# Redesigning a minibinder against dinitrogenase iron-molybdenum cofactor biosynthesis protein

The binder covers a patch of dinitrogenase iron-molybdenum cofactor biosynthesis protein formed by two helices and their neighbouring loops, one of them rich in glycine. It is a 63-residue minibinder that meets this surface with two helices and a C-terminal tail. Every structure here, and every gain, loss or tie, is computed rather than measured.

Target sequence: MKIGISSTGKDLTATVDQRFGRCPYFLMVDTDTMHTTAVANRQAQAGGGAGIQAAQELANAGVHAVISGNVGPNAFRTLQAAGIEIITGVSGTAAEAVEQYQKGRLSSSQKPSVDSHHGARTEER

Starting binder: MNEEEEKTEQELKDELTIAFQVILILFRRRLREAGNPEGEAIVEALQEEVFEFFKKYFGLDDD

Backbone model:
């Protein structure tokens, strides 16, 4: 089973990045073998569309689940429509995240991280 | 303008872009399942060009 993890660095000792579309790397982990490939996120510092592009690239890579800190509404919509499980609110190292995922200790998120498009106004929630 | 329960023009552009990208994701998946790597490579190139078009002309929102 292949999963994608937003990461601050190139291996599993790196921290899960809190930004799905702008993390510097995605770690592609085969949970059966633990084989891990780091893929640089070409859109990490680019303007608009980063979340859609990142989601598209993970979907095209064949991941079944995504682990990140936050996932905005455009990325969430793209991943969900592609049939990818979305897990947010994760911190710590990527290695810790994989372990928690394999132990069934992480839950799918039912909606995007709040406030991507309307965030400028700082609504109540 | 009263765009679909107060959606902004930018939100609609983003949604259209997502719809196209998802269609192409699913098409590539079907081609992989069919064992057609040449077809998948063609759709991959198309997907990249279509996304660059949307970035250029829609100014996609930063998620």
């Amino acid at each position: 089973m292949k999963i994608g993890i937003s990461s601050t660095g190139k291996d599993l000792t790196a921290t899960v990045d809190q930004r799905f579309g702008r993390c510097p790397y995605f770690l592609m982990v085969d949970t059966d073998t633990m084989h891990t490939t780091a893929v640089a996120n070409r859109q990490a510092q680019a303007g608009g569309g980063a979340g859609i592009q990142a989601a598209q690239e993970l979907a095209n890579a064949g991941v079944h689940a995504v682990i990140s800190g936050n996932v905005g509404p455009n990325a969430f919509r793209t991943l969900q429509a592609a049939g990818i499980e979305i897990i947010t609110g994760v911190s710590g190292t990527a290695a810790e995240a994989v372990e928690q995922y394999q132990k069934g200790r992480l839950s799918s998120s039912q909606k995007p991280s709040v406030d991507s498009h309307h965030g400028a106004r700082t609504e109540e929630r | 303008m009263n765009e679909e329960e107060e959606k902004t023009e930018q939100e609609l552009k983003d949604e259209l872009t997502i719809a196209f990208q998802v269609i192409l994701i699913l098409f590539r998946r079907r081609l992989r399942e069919a064992g057609n790597p040449e077809g998948e490579a063609i759709v991959e190139a198309l997907q990249e060009e279509v996304f660059e078009f949307f970035k250029k002309y829609f100014g996609l929102d930063d998620d």

Mutations always refer to the binder, and each design is built on the best design so far.

## Design 1: Gln21→Met/Asp61→Ala

The binder bearing Gln21→Met/Asp61→Ala is predicted to outperform the starting design. Position 21, in the first helix, only grazes target Ile52 and Gln56 before and after. Tail residue 61 hydrogen-bonds to target Gly49 backbone to backbone, which alanine can also do. The contacts leave the gain unexplained, and both mutations are carried forward.

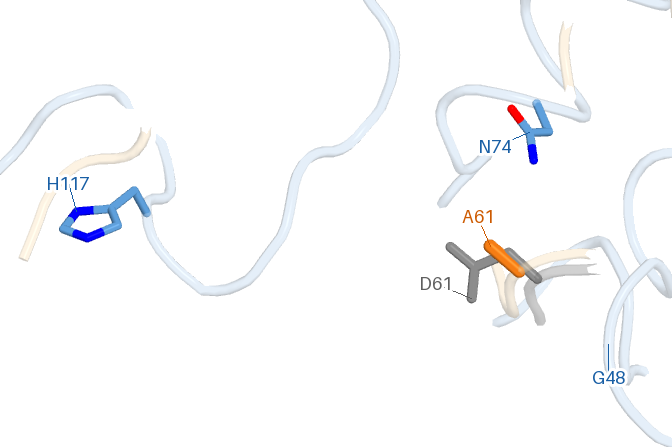
Asp61→Ala near target Gly48, Asn74 and His117, with the old side chain gray, the new one orange and target residues blue. Here and below, any dashes link polar atoms that lie close in one sampled model; the text goes by what most predictions agree on, which may be fewer bonds.

## Design 2: Ile18→Asn/Asp63→Phe

Following Ile18→Asn/Asp63→Phe, the modelled complex is far less stable, and the binder cannot be placed reliably. Ile18, in the first helix, had nestled among target Ile52, Asn74, Arg77 and Thr78, while the terminal Asp63 hydrogen-bonded to the backbone of target Asn74 and Ala75. Either a polar amide at 18 or a bulky ring at 63 could be responsible. Both are discarded.

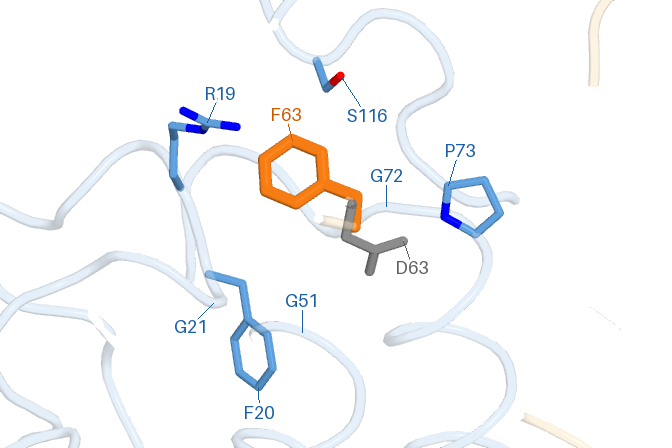
Asp63→Phe amid target residues including Phe20, Gly51, Gly72 and Pro73.

## Design 3: Ile18→Met/Glu48→Gln

With Ile18→Met/Glu48→Gln in place, the binder is expected to fall far short of the best design so far. Its position on the target is again uncertain. Glu48, in the second helix, has no consistent contact beforehand, so suspicion falls on position 18, where flexible methionine may fit less well than branched isoleucine. The pair cannot prove this, and neither is kept.

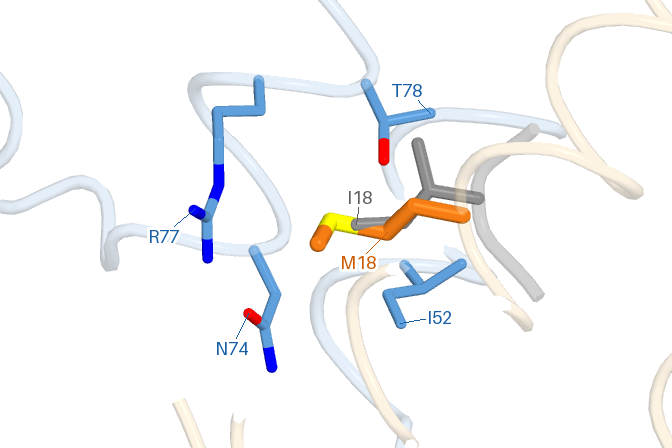
Ile18→Met among target Ile52, Asn74, Arg77 and Thr78.

## Design 4: Phe51→Leu/Asp63→Asn

Phe51→Leu/Asp63→Asn leaves predicted affinity about level with the best design so far. In the second helix, Phe51 lies against target Gly49, Ile52 and Gln53, whereas the smaller leucine reaches only Gln53. Asn63 holds target Asn74 and Ala75 through its backbone. New hydrogen bonds, from binder Lys55 to target Gln53 and binder Asp62 to target Gly51, may offset the lost packing. The pair is set aside.

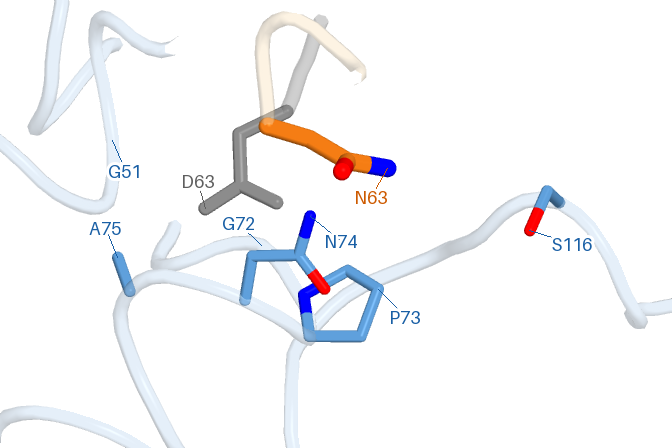
Asp63→Asn beside target Gly72, Pro73, Asn74 and Ala75.

## Design 5: Arg28→Val/Lys55→Arg

The binder carrying Arg28→Val/Lys55→Arg is computed to beat the best design so far. Lys55, in the second helix, scarcely meets the target, but arginine hydrogen-bonds to target Gln53 and the backbone of Gly47 and Gly48. Its guanidinium group offers several donors, which suits the exposed carbonyls of a glycine-rich loop.

In the first helix, Val28 largely gives up contact with target Asn60, while Ile25 gains target Ala82 and Val22 loses target Thr78. Arg55 is a plausible contributor but is not tested alone. Both mutations are carried forward.

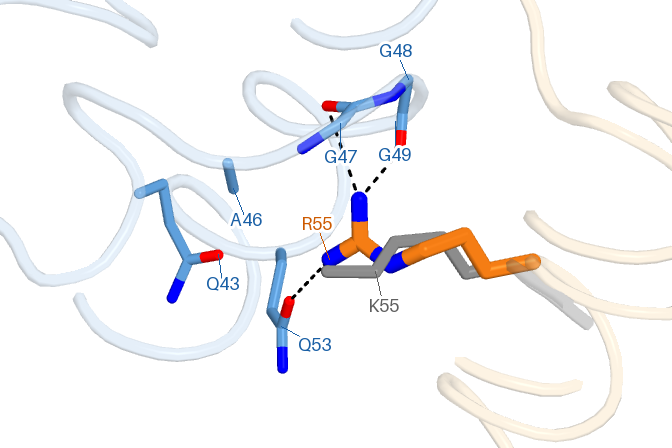
Lys55→Arg beside target Gly47, Gly48, Gly49 and Gln53.

## Design 6: Glu52→Ala

After Glu52→Ala, the complex is predicted to be about equally stable. This second-helix glutamate only brushes target Gln53, and alanine makes no lasting contact, so there seems little to lose. Glu52 stays.

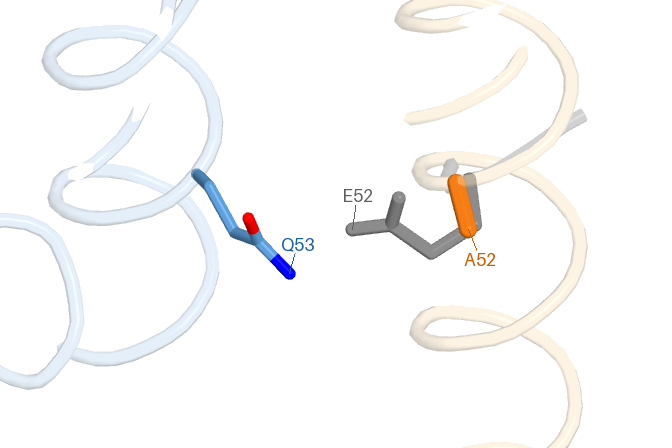
Glu52→Ala near target Gln53.

## Design 7: Glu44→Asp/Gln47→Asn

With Glu44→Asp/Gln47→Asn, the modelled binder underperforms the best design so far. Both second-helix side chains become one carbon shorter. Position 44 remains at the fringe of target Asn60. Gln47 rests on target Gln56 and hydrogen-bonds to Asn60, whereas asparagine keeps the packing but bonds to Gln56 instead. Losing the reach to Asn60 may explain the decline, and the pair is dropped.

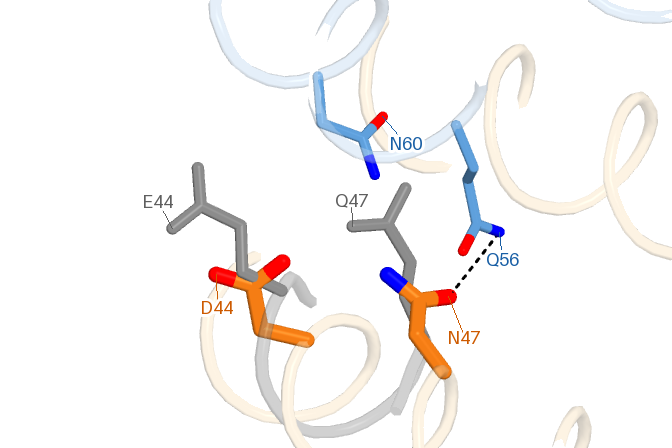
Gln47→Asn and Glu44→Asp with target Gln56 and Asn60.

## Design 8: Leu60→Glu/Asp63→Glu

Leu60→Glu/Asp63→Glu lowers predicted affinity relative to the best design so far. Position 60 shifts from target Gly49 to Gly47 and Gly48. Glu63 forms a salt bridge with target Arg22, while binder Asp62 loses its own. Despite new hydrogen bonds, the rearranged, more acidic tail may fit less well. Neither mutation is kept.

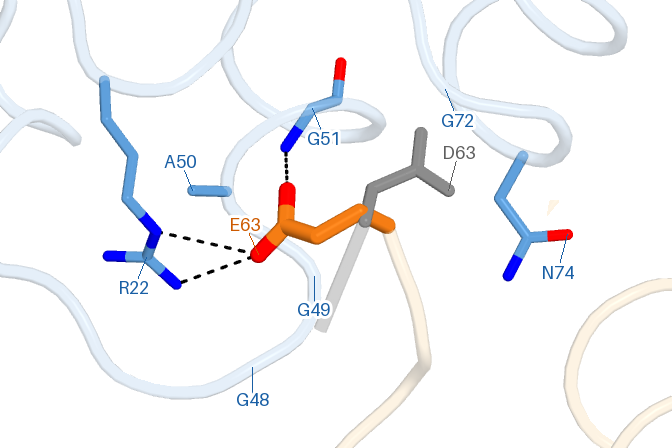
Asp63→Glu with target residues including Arg22, Gly51 and Asn74.

## Design 9: Glu15→Leu

The binder bearing Glu15→Leu is predicted to surpass the best design so far. Glu15, in the first helix, forms a salt bridge with target Arg77 in the starting design but by now hardly reaches it. Leucine packs against that arginine, and binder Val22 regains target Thr78. Arginine has a long hydrocarbon stem, so a nonpolar neighbour may serve it better than a loosely held opposite charge. Leu15 is carried forward.

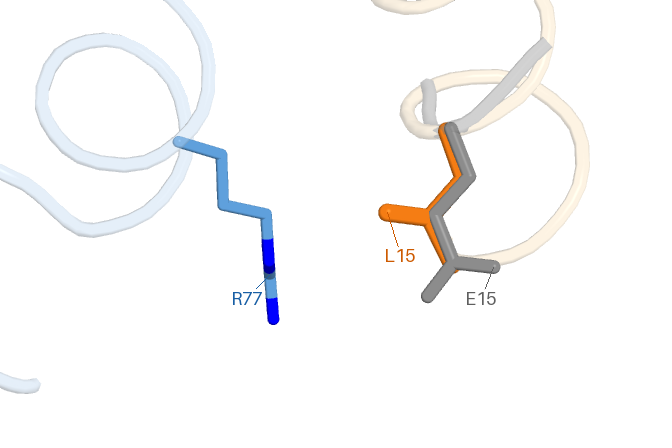
Glu15→Leu beside target Arg77.

## Design 10: Asp62→Pro/Asp63→Asn

Following Asp62→Pro/Asp63→Asn, the computed complex is less stable. The tail loses its salt bridge to target Arg22 and its hydrogen bonds to target Asn74 and Ala75. Since Asn63 is tolerated in design 4, the likelier cause is the rigid proline or the removal of both charges together. Both aspartates stay.

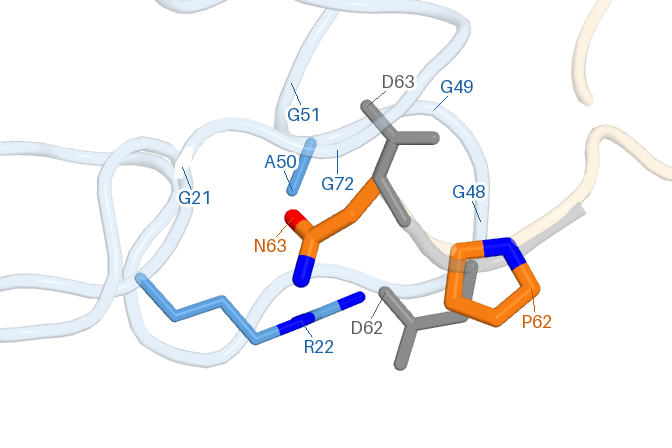
Asp62→Pro and Asp63→Asn near target Arg22, Gly49, Gly51 and Gly72.

## Design 11: Lys7→Asp/Glu44→Gln

With Lys7→Asp/Glu44→Gln in place, the binder is expected to roughly match the best design so far. Position 7, early in the first helix, has no regular target partner with either charge, and position 44 still only skims target Asn60. Neither mutation is adopted.

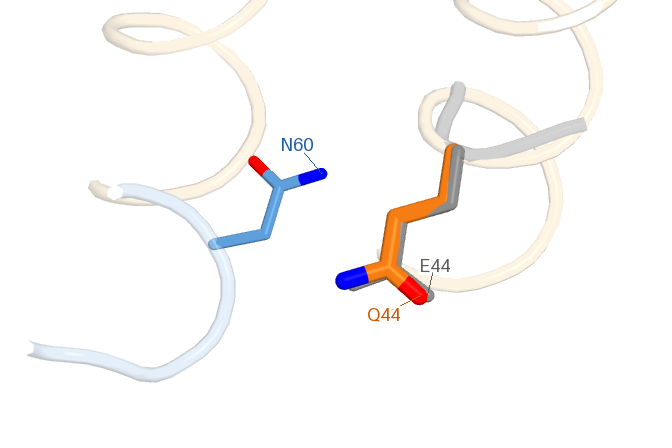
Glu44→Gln near target Asn60.

## Design 12: Ala61→Arg

Ala61→Arg gives a computed affinity similar to that of the best design so far. The tail loses its backbone hydrogen bond to target Gly49. Binder Val22 and Ile25 let go of target Thr78 and Ala82, while binder Val28 settles against target Asn60. That backbone bond may therefore be dispensable, but Ala61 stays.

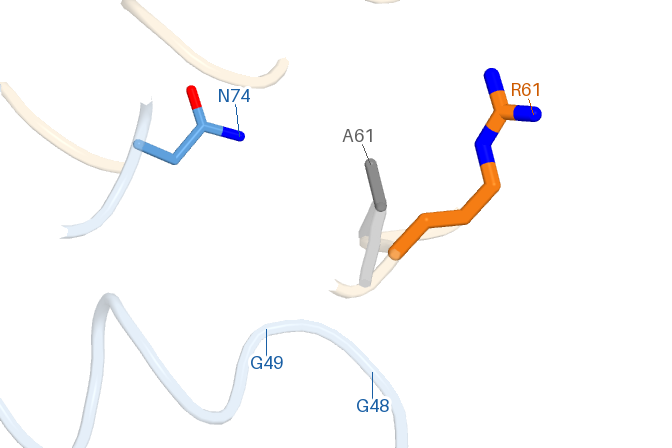
Ala61→Arg near target Gly48, Gly49 and Asn74.

## Design 13: Arg32→Met/Leu60→Gln

The binder carrying Arg32→Met/Leu60→Gln is predicted to do far worse than the best design so far, with no dependable binding geometry. Arg32, in the first helix, had hydrogen-bonded to the backbone of target Asn60, a bond the methionine side chain cannot donate. Leu60 had covered target Gly49, a role less suited to polar glutamine. Either loss could matter, and both mutations are rejected.

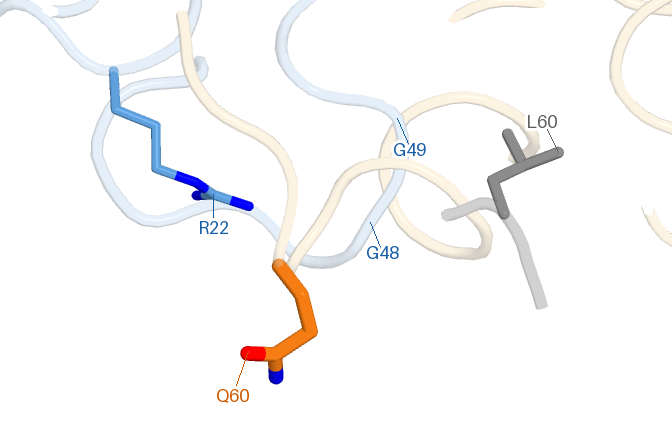
Leu60→Gln, laid onto the earlier design's pose, near target Arg22, Gly48 and Gly49.

## Design 14: Pro37→Ala

After Pro37→Ala, the modelled complex is about as stable as before. Neither residue engages the target from this spot in the second helix, and Pro37 is retained.

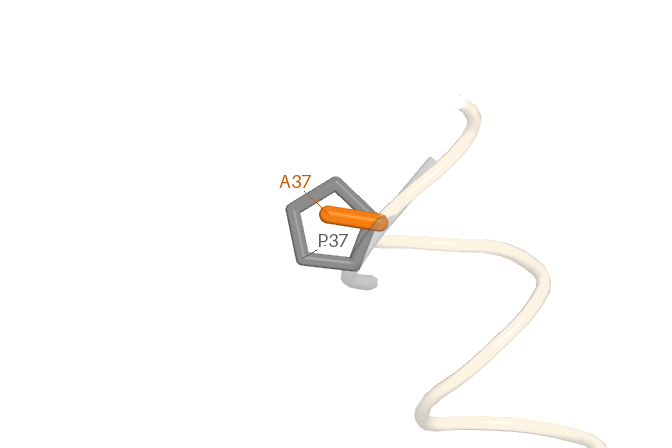
Pro37→Ala, with no target residue close enough to draw.

## Design 15: Glu9→Val

With Glu9→Val, the binder is predicted to keep pace with the best design so far. This first-helix position makes no persistent contact either way. Binder Met21 gains packing against target Ile52 without evident benefit, and Glu9 stays.

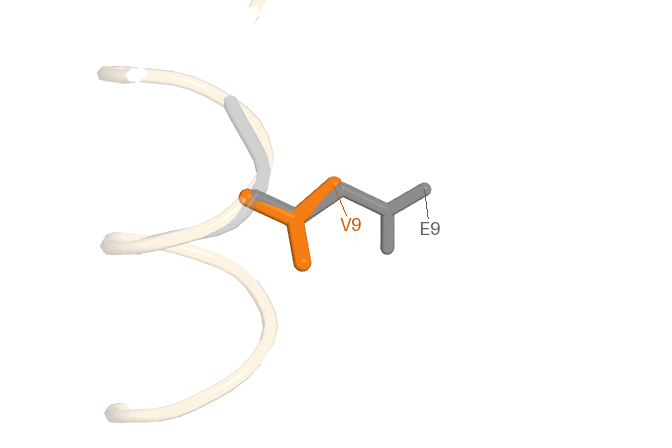
Glu9→Val, with no target residue near enough to show.

## Design 16: Glu44→Lys

Glu44→Lys leaves expected affinity close to that of the best design so far. Lysine leans on target Asn60, which glutamate only grazed, and binder Glu48 gains a hydrogen bond to target Gln53. Added contacts need not bring a net gain, and the mutation is not kept.

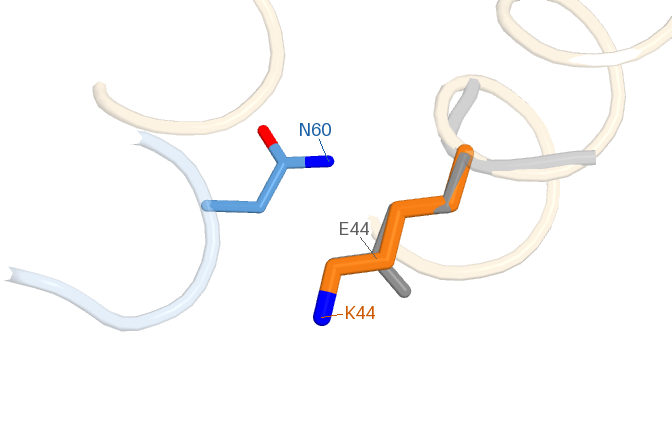
Glu44→Lys beside target Asn60.

## What this target wants from a binder

The overall best is design 9, which carries Glu15→Leu/Gln21→Met/Arg28→Val/Lys55→Arg/Asp61→Ala. It is predicted to bind far better than the starting design, with a confidently modelled interface.

Final binder: MNEEEEKTEQELKDLLTIAFMVILILFVRRLREAGNPEGEAIVEALQEEVFEFFRKYFGLADD

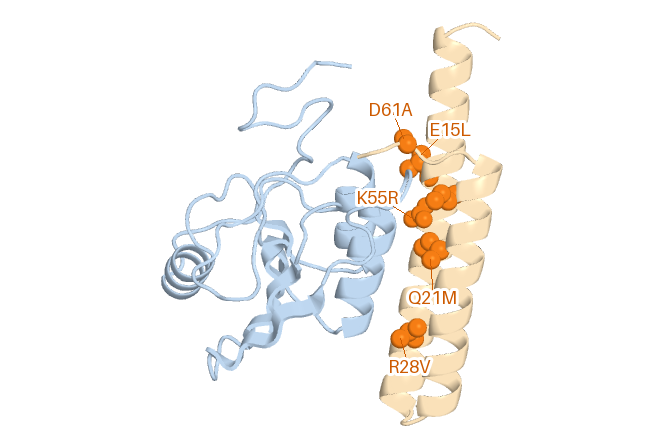
The final complex, with the target pale blue, the binder pale orange and side chains that differ from the start as orange spheres.

Along the binder's first helix, the predictions favor nonpolar side chains: Leu15 on target Arg77, Ile18 between target Ile52 and Thr78, and Val22 and Ile25 extending the strip toward target Ala81 and Ala59. Hydrogen bonds flank it, from binder Asp14, Arg29 and Arg32 to target Asn74, Ala82 and Asn60, respectively.

On the second helix, they favor polar side chains with reach: Gln47 for target Asn60, and Arg55 for target Gly48 and Gln53. Binder Phe51 supplies packing, although leucine is tolerated in one pairing. In the tail, they favor Leu60 on target Gly49, an acidic residue at 62 for target Arg22, and a small polar residue at 63 for the backbone of target Asn74 and Ala75.

The predictions argue against replacing binder Ile18 or Arg32, shortening Gln47, making position 60 polar, or putting proline at 62 or a larger residue at 63, though each warning comes from paired mutations. Binder positions 7, 9, 37, 44 and 52 look permissive but offer no predicted gain from the substitutions tried.